Binder design against the FAD-binding domain of D-arabinono-1,4-lactone oxidase

The target is the PCMH-type FAD-binding domain of D-arabinono-1,4-lactone oxidase from Yarrowia lipolytica.

Target sequence: FWSRPSLYFQPASIEELQAIVTRARDLGKTIMVVGSAHSPSDLTMTSQWLVNLDKLSKAVSFKPHTSGLYTDVTVEAGIRIHQLNEVLKRKGLAMQNLGSISDQSVAGIISTGTHGSSAYHGLVSQQIVSLTIMIASGELLTCSPDENPTLFRAALLSLGKLGIIVYATLRTVPA

The starting design is a minibinder of 80 residues: MSSSSSSSGVLFLTKEELEIFIKLFKYLEAYGDKKISEKEIEKFIKKFVKEYYKKNGNKEKKDKTVKKLLKLILDILGKQ

Structure prediction before any mutation:
């Protein structure tokens, strides 16, 4: 049983991700974003490039609103929900409407669509005020209800197919 | 998706594909909650792909782009 070897990447920075994406473009390779669960047969059976976002997991900024009613938190999209909750707790913050602890990343939850089987997509998507997406050229496109709103709405519905979500800004509240 | 392993290799749009998609998505949003058939969606995609490429793209590239965008739109609309 034979297949071409795939490449598997875990970029530790946006710059490393950009290099992977632009190299794949230059070589005519396709990219598939994968989760942290490893299946040796799946990895060895594909010739496409696989990118895992787990190392892109920082909380990048905290921007309290002057009202004191909420704080907008920008994260790298590989952050897991349980990691995000821990970071928010240390800051006295919480996400609204978030149920149980989840091993899914922010990128993973946003990428699950309206297929009806993911309860977390609606909960996390309601908290999102901005997304930054890397397209095949390596270019970063930022979108929100006020900036590129058509792209923003499409990205929230697209199952991660418009590009790689690299940042999300989430509205949080005092815990 | 039951067939996602065989078709999962195209999860990433080029800038050209994204530009076409954004215009198409905005048009389809104006359709509101009206039901729209797969055939009608494909007709709109072909229209937008033809307009975007005009005289510059070959038939194979246009056909490939139409197929890619049709799959994406149908997934978003929950039709498969």
């Amino acid at each position: 049983f034979w297949s071409r070897p795939s490449l598997y990447f875990q970029p530790a920075s946006i710059e490393e991700l950009q290099a992977i994406v632009t190299r794949a473009r230059d070589l005519g390779k396709t990219i598939m974003v994968v989760g942290s669960a490893h299946s040796p047969s799946d990895l060895t059976m594909t010739s496409q490039w696989l990118v895992n976002l787990d190392k892109l997991s920082k909380a990048v900024s905290f921007k309290p609103h002057t009202s004191g009613l909420y704080t907008d938190v920008t994260v790298e999209a590989g952050i897991r929900i349980h990691q995000l909750n821990e970071v928010l707790k240390r800051k006295g913050l919480a996400m609204q409407n978030l149920g149980s602890i989840s091993d899914q990343s922010v990128a993973g939850i946003i990428s699950t669509g309206t297929h009806g089987s993911s309860a977390y997509h609606g909960l996390v998507s309601q908290q999102i005020v901005s997304l930054t997406i890397m397209i095949a050229s390596g270019e970063l496109l930022t979108c929100s209800p006020d900036e590129n709103p058509t792209l923003f709405r499409a990205a929230l519905l697209s199952l991660g197919k418009l590009g790689i979500i690299v940042y999300a800004t989430l509205r949080t509240v005092p815990a | 998706m039951s067939s996602s392993s065989s078709s999962s290799g195209v999860l990433f749009l080029t800038k050209e594909e994204l530009e076409i998609f954004i215009k198409l998505f905005k048009y389809l949003e104006a359709y509101g909650d009206k039901k729209i058939s797969e055939k009608e969606i494909e007709k709109f995609i072909k229209k937008f792909v033809k307009e975007y490429y005009k005289k510059n793209g070959n038939k194979e590239k246009k056909d490939k782009t139409v197929k890619k965008l049709l799959k994406l739109i149908l997934d978003i609309l929950g039709k498969q």

The site includes a target helix spanning T150 to S158, the loop after it with K161 and L162, and a neighboring patch around I135, A136 and E139. The starting design covers it with a loop at positions 11 to 13 and with its first and third helices. All structures and binding outcomes here come from computation, not experimental measurement. Each mutant is made from, and compared with, the working design, meaning the best one so far.

Replacing L with T at position 11 and K with L at position 15 leaves predicted binding about the same. The pose shifts, and T11 forms a backbone hydrogen bond with target K161, which L11 only rested against. L15 trades the salt bridge to target E139 for nonpolar contact with I135. Gains and losses may cancel, and neither replacement is kept.

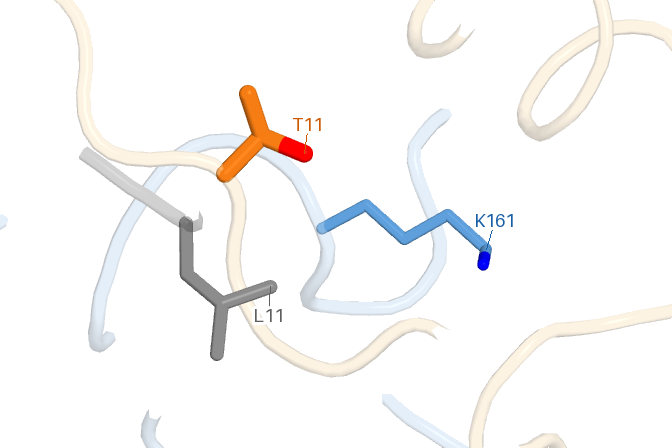
L to T at position 11 near target K161, with the old binder laid onto the new pose, the old side chain gray, the new one orange and target residues blue. Dashes in these pictures mark polar contacts in a single prediction; only those that persist from model to model count as bonds in the text.

The mutant with S to V at position 7 and F to L at position 12 is a better predicted binder. Position 7 has no steady target contact either way. F12 lay against target V21, I135, A136 and I164, whereas L12 sits against I31 and A136, and binder L13 gains a backbone hydrogen bond to A136. The smaller leucine may let the loop settle closer, though its effect is not isolated. This becomes the working design.

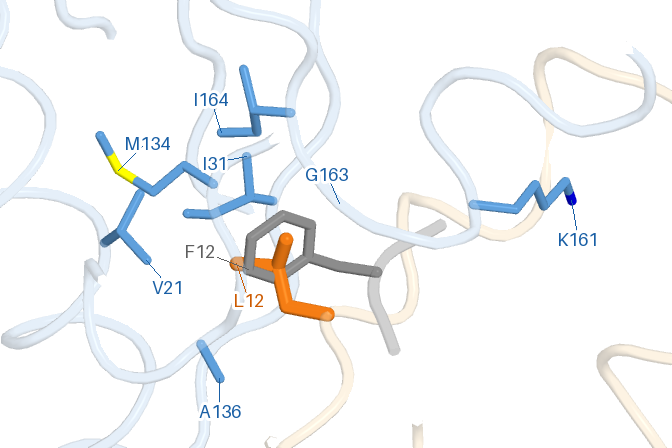
F to L at position 12, with target V21, I31, A136 and I164.

Together, F to Q at position 25, E to L at position 29 and L to W at position 72 are predicted to impair binding severely. No reliable pose emerges, so the new contacts are unknown. In the working design, F25 lies on target R153, A154 and L157, E29 pairs with R153, and L72 covers K161 and L162. Lost nonpolar surface, lost charge and added bulk could each contribute.

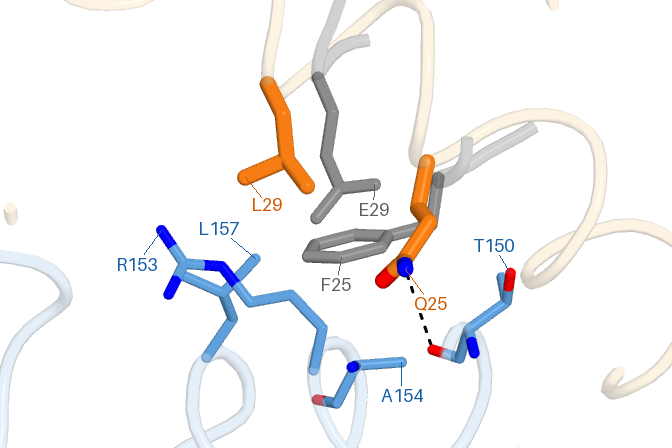
F to Q at position 25 and E to L at position 29, with target T150, R153, A154 and L157.

With G to S at position 9 and L to A at position 13, predicted affinity is lower. Position 9 only grazes the target in both forms. A13 keeps the backbone bond to target A136 and adds one to L162, but offers L162 much less side chain to lean on. Elsewhere some contacts appear, while binder F25 loses target R153 and binder I76 loses S158. Extra backbone bonding apparently cannot make up for the thinner packing.

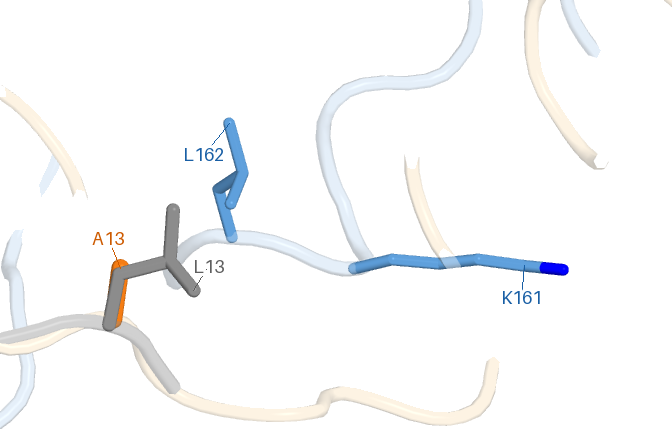
L to A at position 13, with target K161 and L162.

Changing M to S at position 1 and S to N at position 2 makes no appreciable difference to predicted binding. Neither position holds a steady contact before or after, as fits a loose chain end. The working design stays as it is.

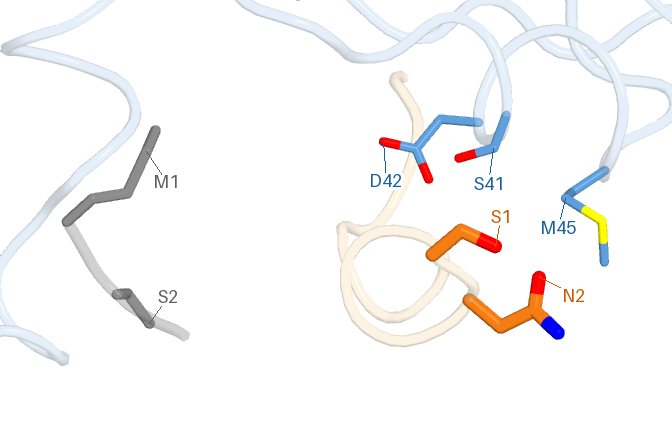
M to S at position 1 and S to N at position 2 near target S41, D42 and M45, with the old binder laid onto the new pose.

The pair L to V at position 12 and D to Y at position 75 is predicted to weaken binding. The pose moves, and the shorter V12 touches target I135 and A136 but no longer I31. In the third helix, Y75 lies against target L159 and K161, giving up the salt bridge that D75 made with K161. Either replacement could be responsible.

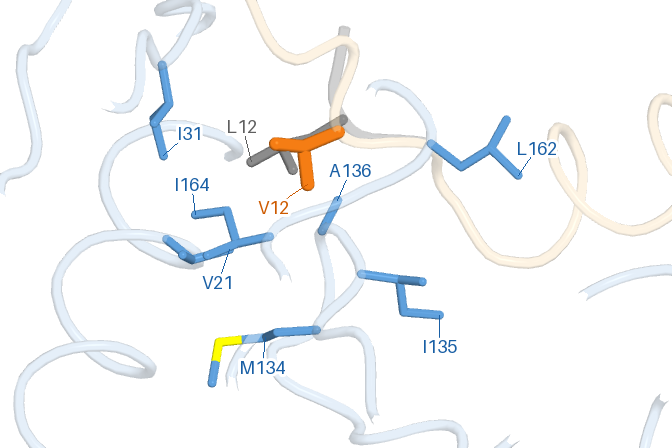
L to V at position 12, with target I31, I135 and A136.

Predicted affinity is far lower with L to N at position 13 and E to M at position 29. The complex cannot be modelled with confidence, so any explanation rests on the old contacts. Asparagine puts a polar group where L13 met target L162, and methionine cannot reproduce the charge pairing of E29 with target R153.

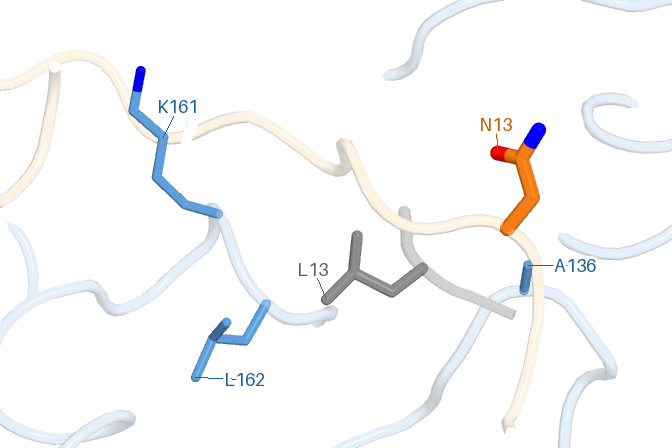
L to N at position 13 near target A136, K161 and L162, with the mutant laid onto the working design's pose.

The replacements I to E at position 22 and F to I at position 25 give a much poorer predicted binder. I22 rested on target T150 and L151, while E22 keeps only T150. I25 also contacts only T150, leaving R153, A154 and L157. A charge beside a nonpolar patch and a shorter reach at position 25 probably both loosen the fit between the binder and target helices.

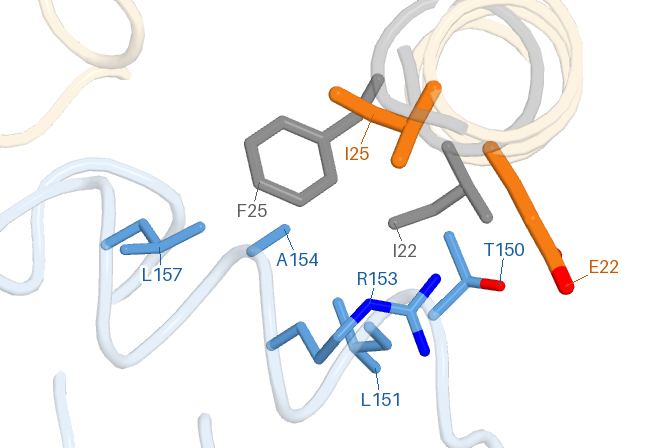
I to E at position 22 and F to I at position 25, with target T150, L151, R153, A154 and L157.

Combining F to Y at position 21 with F to L at position 25 is predicted to weaken binding greatly. Y21 makes a hydrogen bond to target S158 and stays on L162, but loses A154. L25 keeps A154 and loses R153 and L157. The new polar bond seems a poor exchange for the broad cover that the phenylalanines give the target helix.

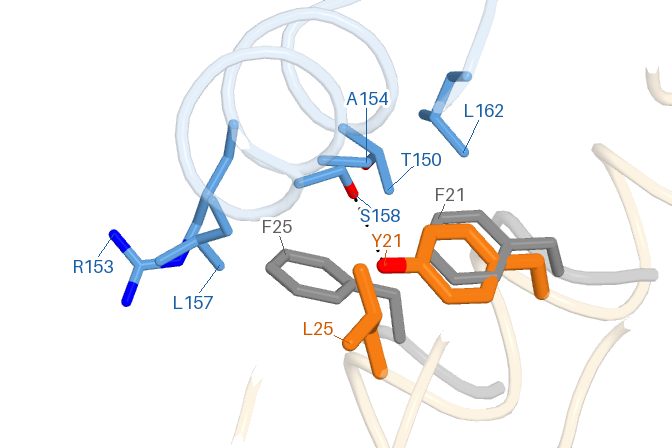
F to L at position 25 and F to Y at position 21, with target R153, A154, L157, S158 and L162.

A mutant carrying V to A at position 10, L to Q at position 13 and F to W at position 25 has lower predicted affinity. The backbone bonds from binder V10 to target I31 and from binder L13 to target A136 both disappear, as does the contact of position 13 with L162. A10 and Q13 merely brush the surface. W25 lies on target T150 and A154, so an aromatic contact survives, and the loosened loop is a plausible cause.

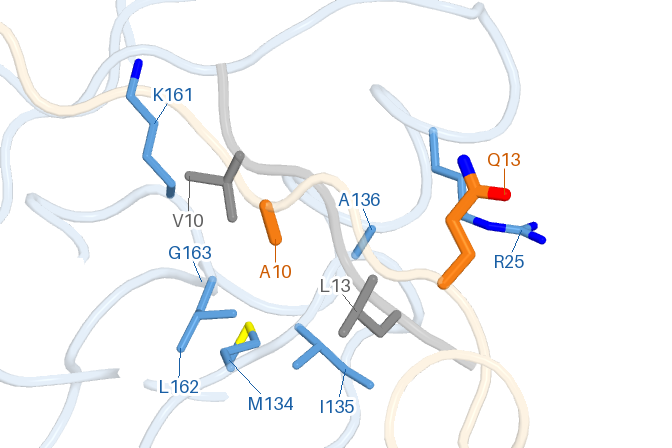
V to A at position 10 and L to Q at position 13 near target A136, K161 and L162, with the old binder laid onto the new pose.

Making M to F at position 1, I to Y at position 22 and I to L at position 76 is predicted to impair binding. F1 stays clear of the target, and Y22 keeps the contacts of I22 with target T150 and L151. L76 retains target S158 and adds contact with L157 and a backbone hydrogen bond to H115. The contacts do not explain this outcome.

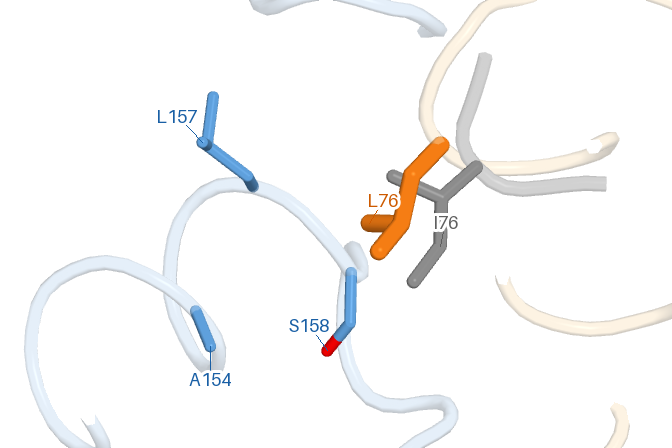
I to L at position 76, with target A154, L157 and S158.

The combination of S to Y at position 2, I to N at position 22 and L to Y at position 72 is a far poorer predicted binder. Y2 skims target Q104 and S117. Y72 preserves the contacts of L72 with target K161 and L162 and adds a hydrogen bond to the K161 backbone. N22, however, only just reaches target T150 and L151. As with glutamate, a polar side chain at position 22 is the likeliest problem.

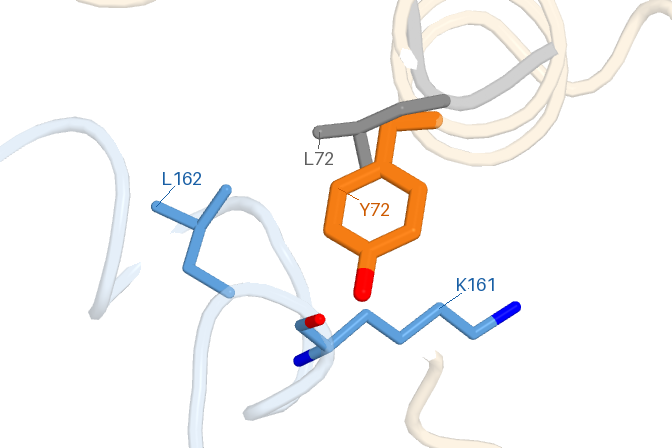
L to Y at position 72, with target K161 and L162.

When L to A at position 12, L to M at position 13 and K to G at position 15 are combined, predicted affinity is much lower. M13 maintains both the backbone bond to target A136 and the contact with L162. A12 loses target I31 and scarcely meets A136, while G15 gives up the salt bridge to target E139 and most contact with I135. Stripping back these side chains probably leaves the patch underfilled.

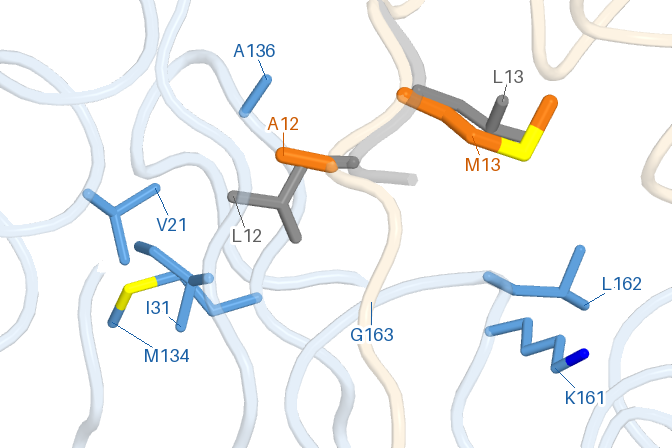
L to A at position 12 and L to M at position 13, with target V21, I31, A136 and L162.

Pairing L to V at position 12 with E to R at position 29 is predicted to impair binding sharply. V12 again exchanges target I31 for I135. R29 still touches target R153, but now places a positive charge beside another where E29 formed a salt bridge. The drop is larger than in the earlier V12 mutant, which suggests that repulsion adds a cost.

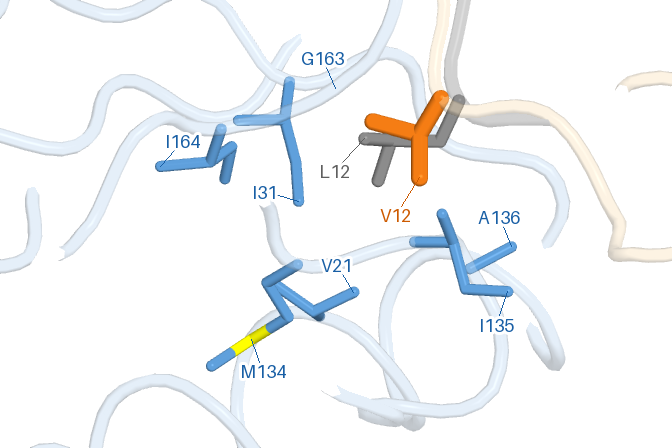
L to V at position 12, with target V21, I31, I135 and A136.

Replacing M with T at position 1 and L with F at position 18 yields a poorer predicted binder. Position 1 remains out of contact. F18, in the first helix, extends from target L151 to I135 and L141, yet binder L13 loses its backbone bond to target A136. The ring may be bulky enough to prop the loop away from the surface.

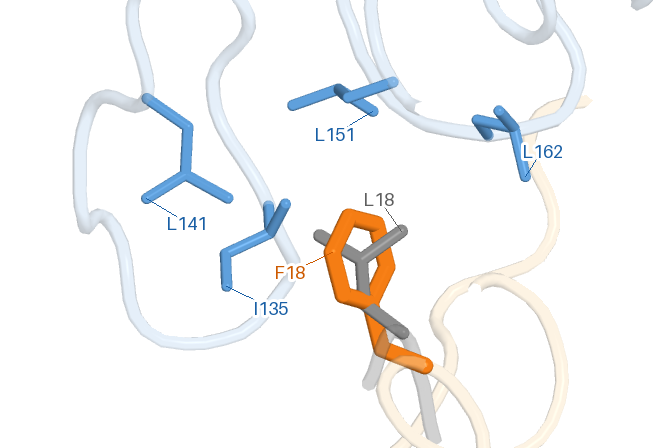
L to F at position 18, with target I135, L141, L151 and L162.

The set S to T at position 8, L to T at position 11 and L to V at position 18 is predicted to strengthen binding. Where S8 hardly met the target, T8 bonds backbone to backbone with target V33 and nestles against G160 and K161. T11 replaces glancing contacts with backbone bonds to target K161 and G163, and binder S6 gains one to G35. V18 moves from target L151 to I135 and L141, while binder D75 loses its salt bridge to K161.

Threonine favors an extended backbone, which may help this segment pair with the target. Since T11 also appeared in a mutant with unchanged predicted binding, it cannot simply be given the credit. All three replacements enter the working design.

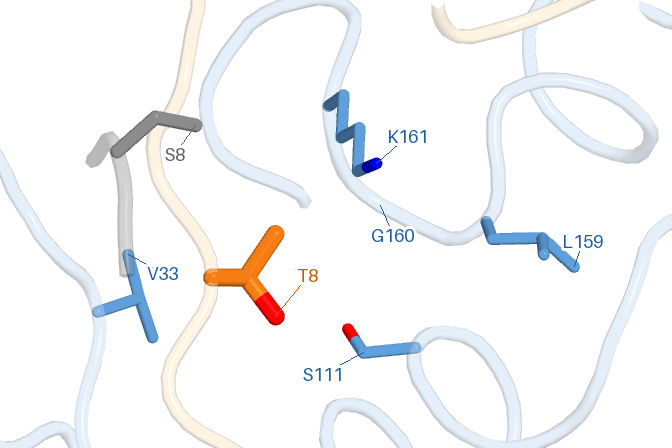
S to T at position 8 near target V33, S111, G160 and K161, with the old binder laid onto the new pose.

Introducing K to R at position 15 and D to L at position 33 is predicted to improve binding. R15 preserves the lysine's contact with target I135 and its salt bridge to E139. Binder L33 lightly touches target L157, where D33 had no steady contact, and binder F25 loses L157. Arginine's broader charged group may suit E139, but the contacts change too little to settle the cause. Both replacements are kept.

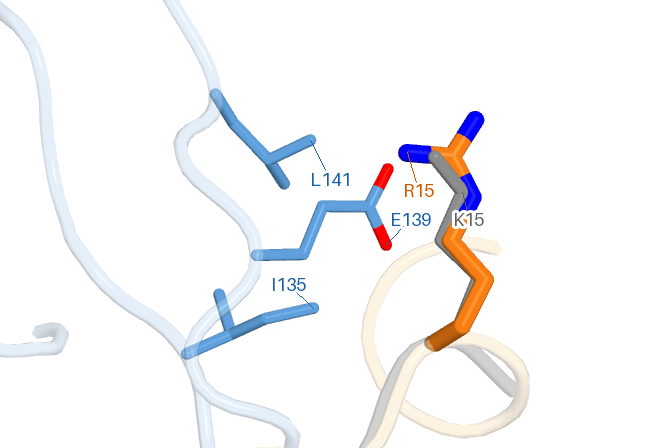
K to R at position 15, with target I135, E139 and L141.

This mutant is the best design overall and a far better predicted binder than the start, with a confidently modelled interface. It carries V7, T8, T11, L12, R15, V18 and L33.

Final sequence: MSSSSSVTGVTLLTREEVEIFIKLFKYLEAYGLKKISEKEIEKFIKKFVKEYYKKNGNKEKKDKTVKKLLKLILDILGKQ

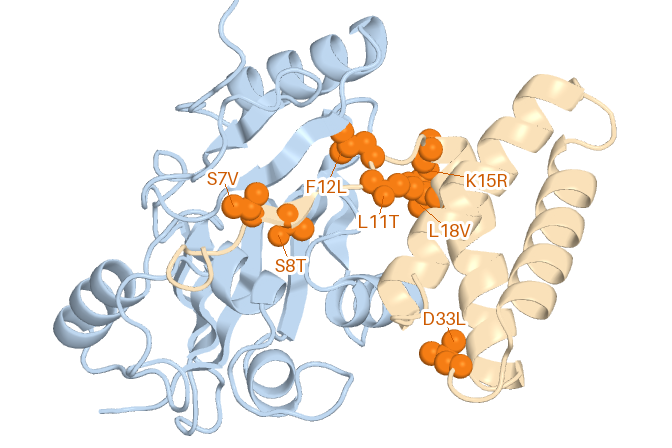
The whole final complex, with the target pale blue, the binder pale orange and side chains that differ from the start as orange spheres.

The predictions favor a binder whose positions 6 to 13 lie extended along the target, with backbone hydrogen bonds to target G35, V33, I31, K161, G163 and A136. Threonine suits positions 8 and 11. In the final model, binder V7 rests on target M32 and V34, and binder V10 on target I31, V33, G163 and I164. Leucine is favored at position 12, facing target V21, I31 and A136, and at position 13, against target L162.

In the first helix, they favor a positive residue at position 15 for target E139 and a negative one at position 29 for target R153. Between these lie a compact valine at position 18, phenylalanines at positions 21 and 25 over target A154, and isoleucine at position 22 on target T150 and L151. In the third helix, binder I76 covers target L157 and S158, while the salt bridge from D75 appears dispensable.

Most replacements come in groups, so individual preferences remain inferences. The predictions argue against shortening the leucine at position 12, putting small or polar residues at 13, adding bulk at 18, making 22 polar, giving up the ring at 25 and placing a positive charge opposite target R153. An added hydrogen bond does not appear to compensate for lost nonpolar fit.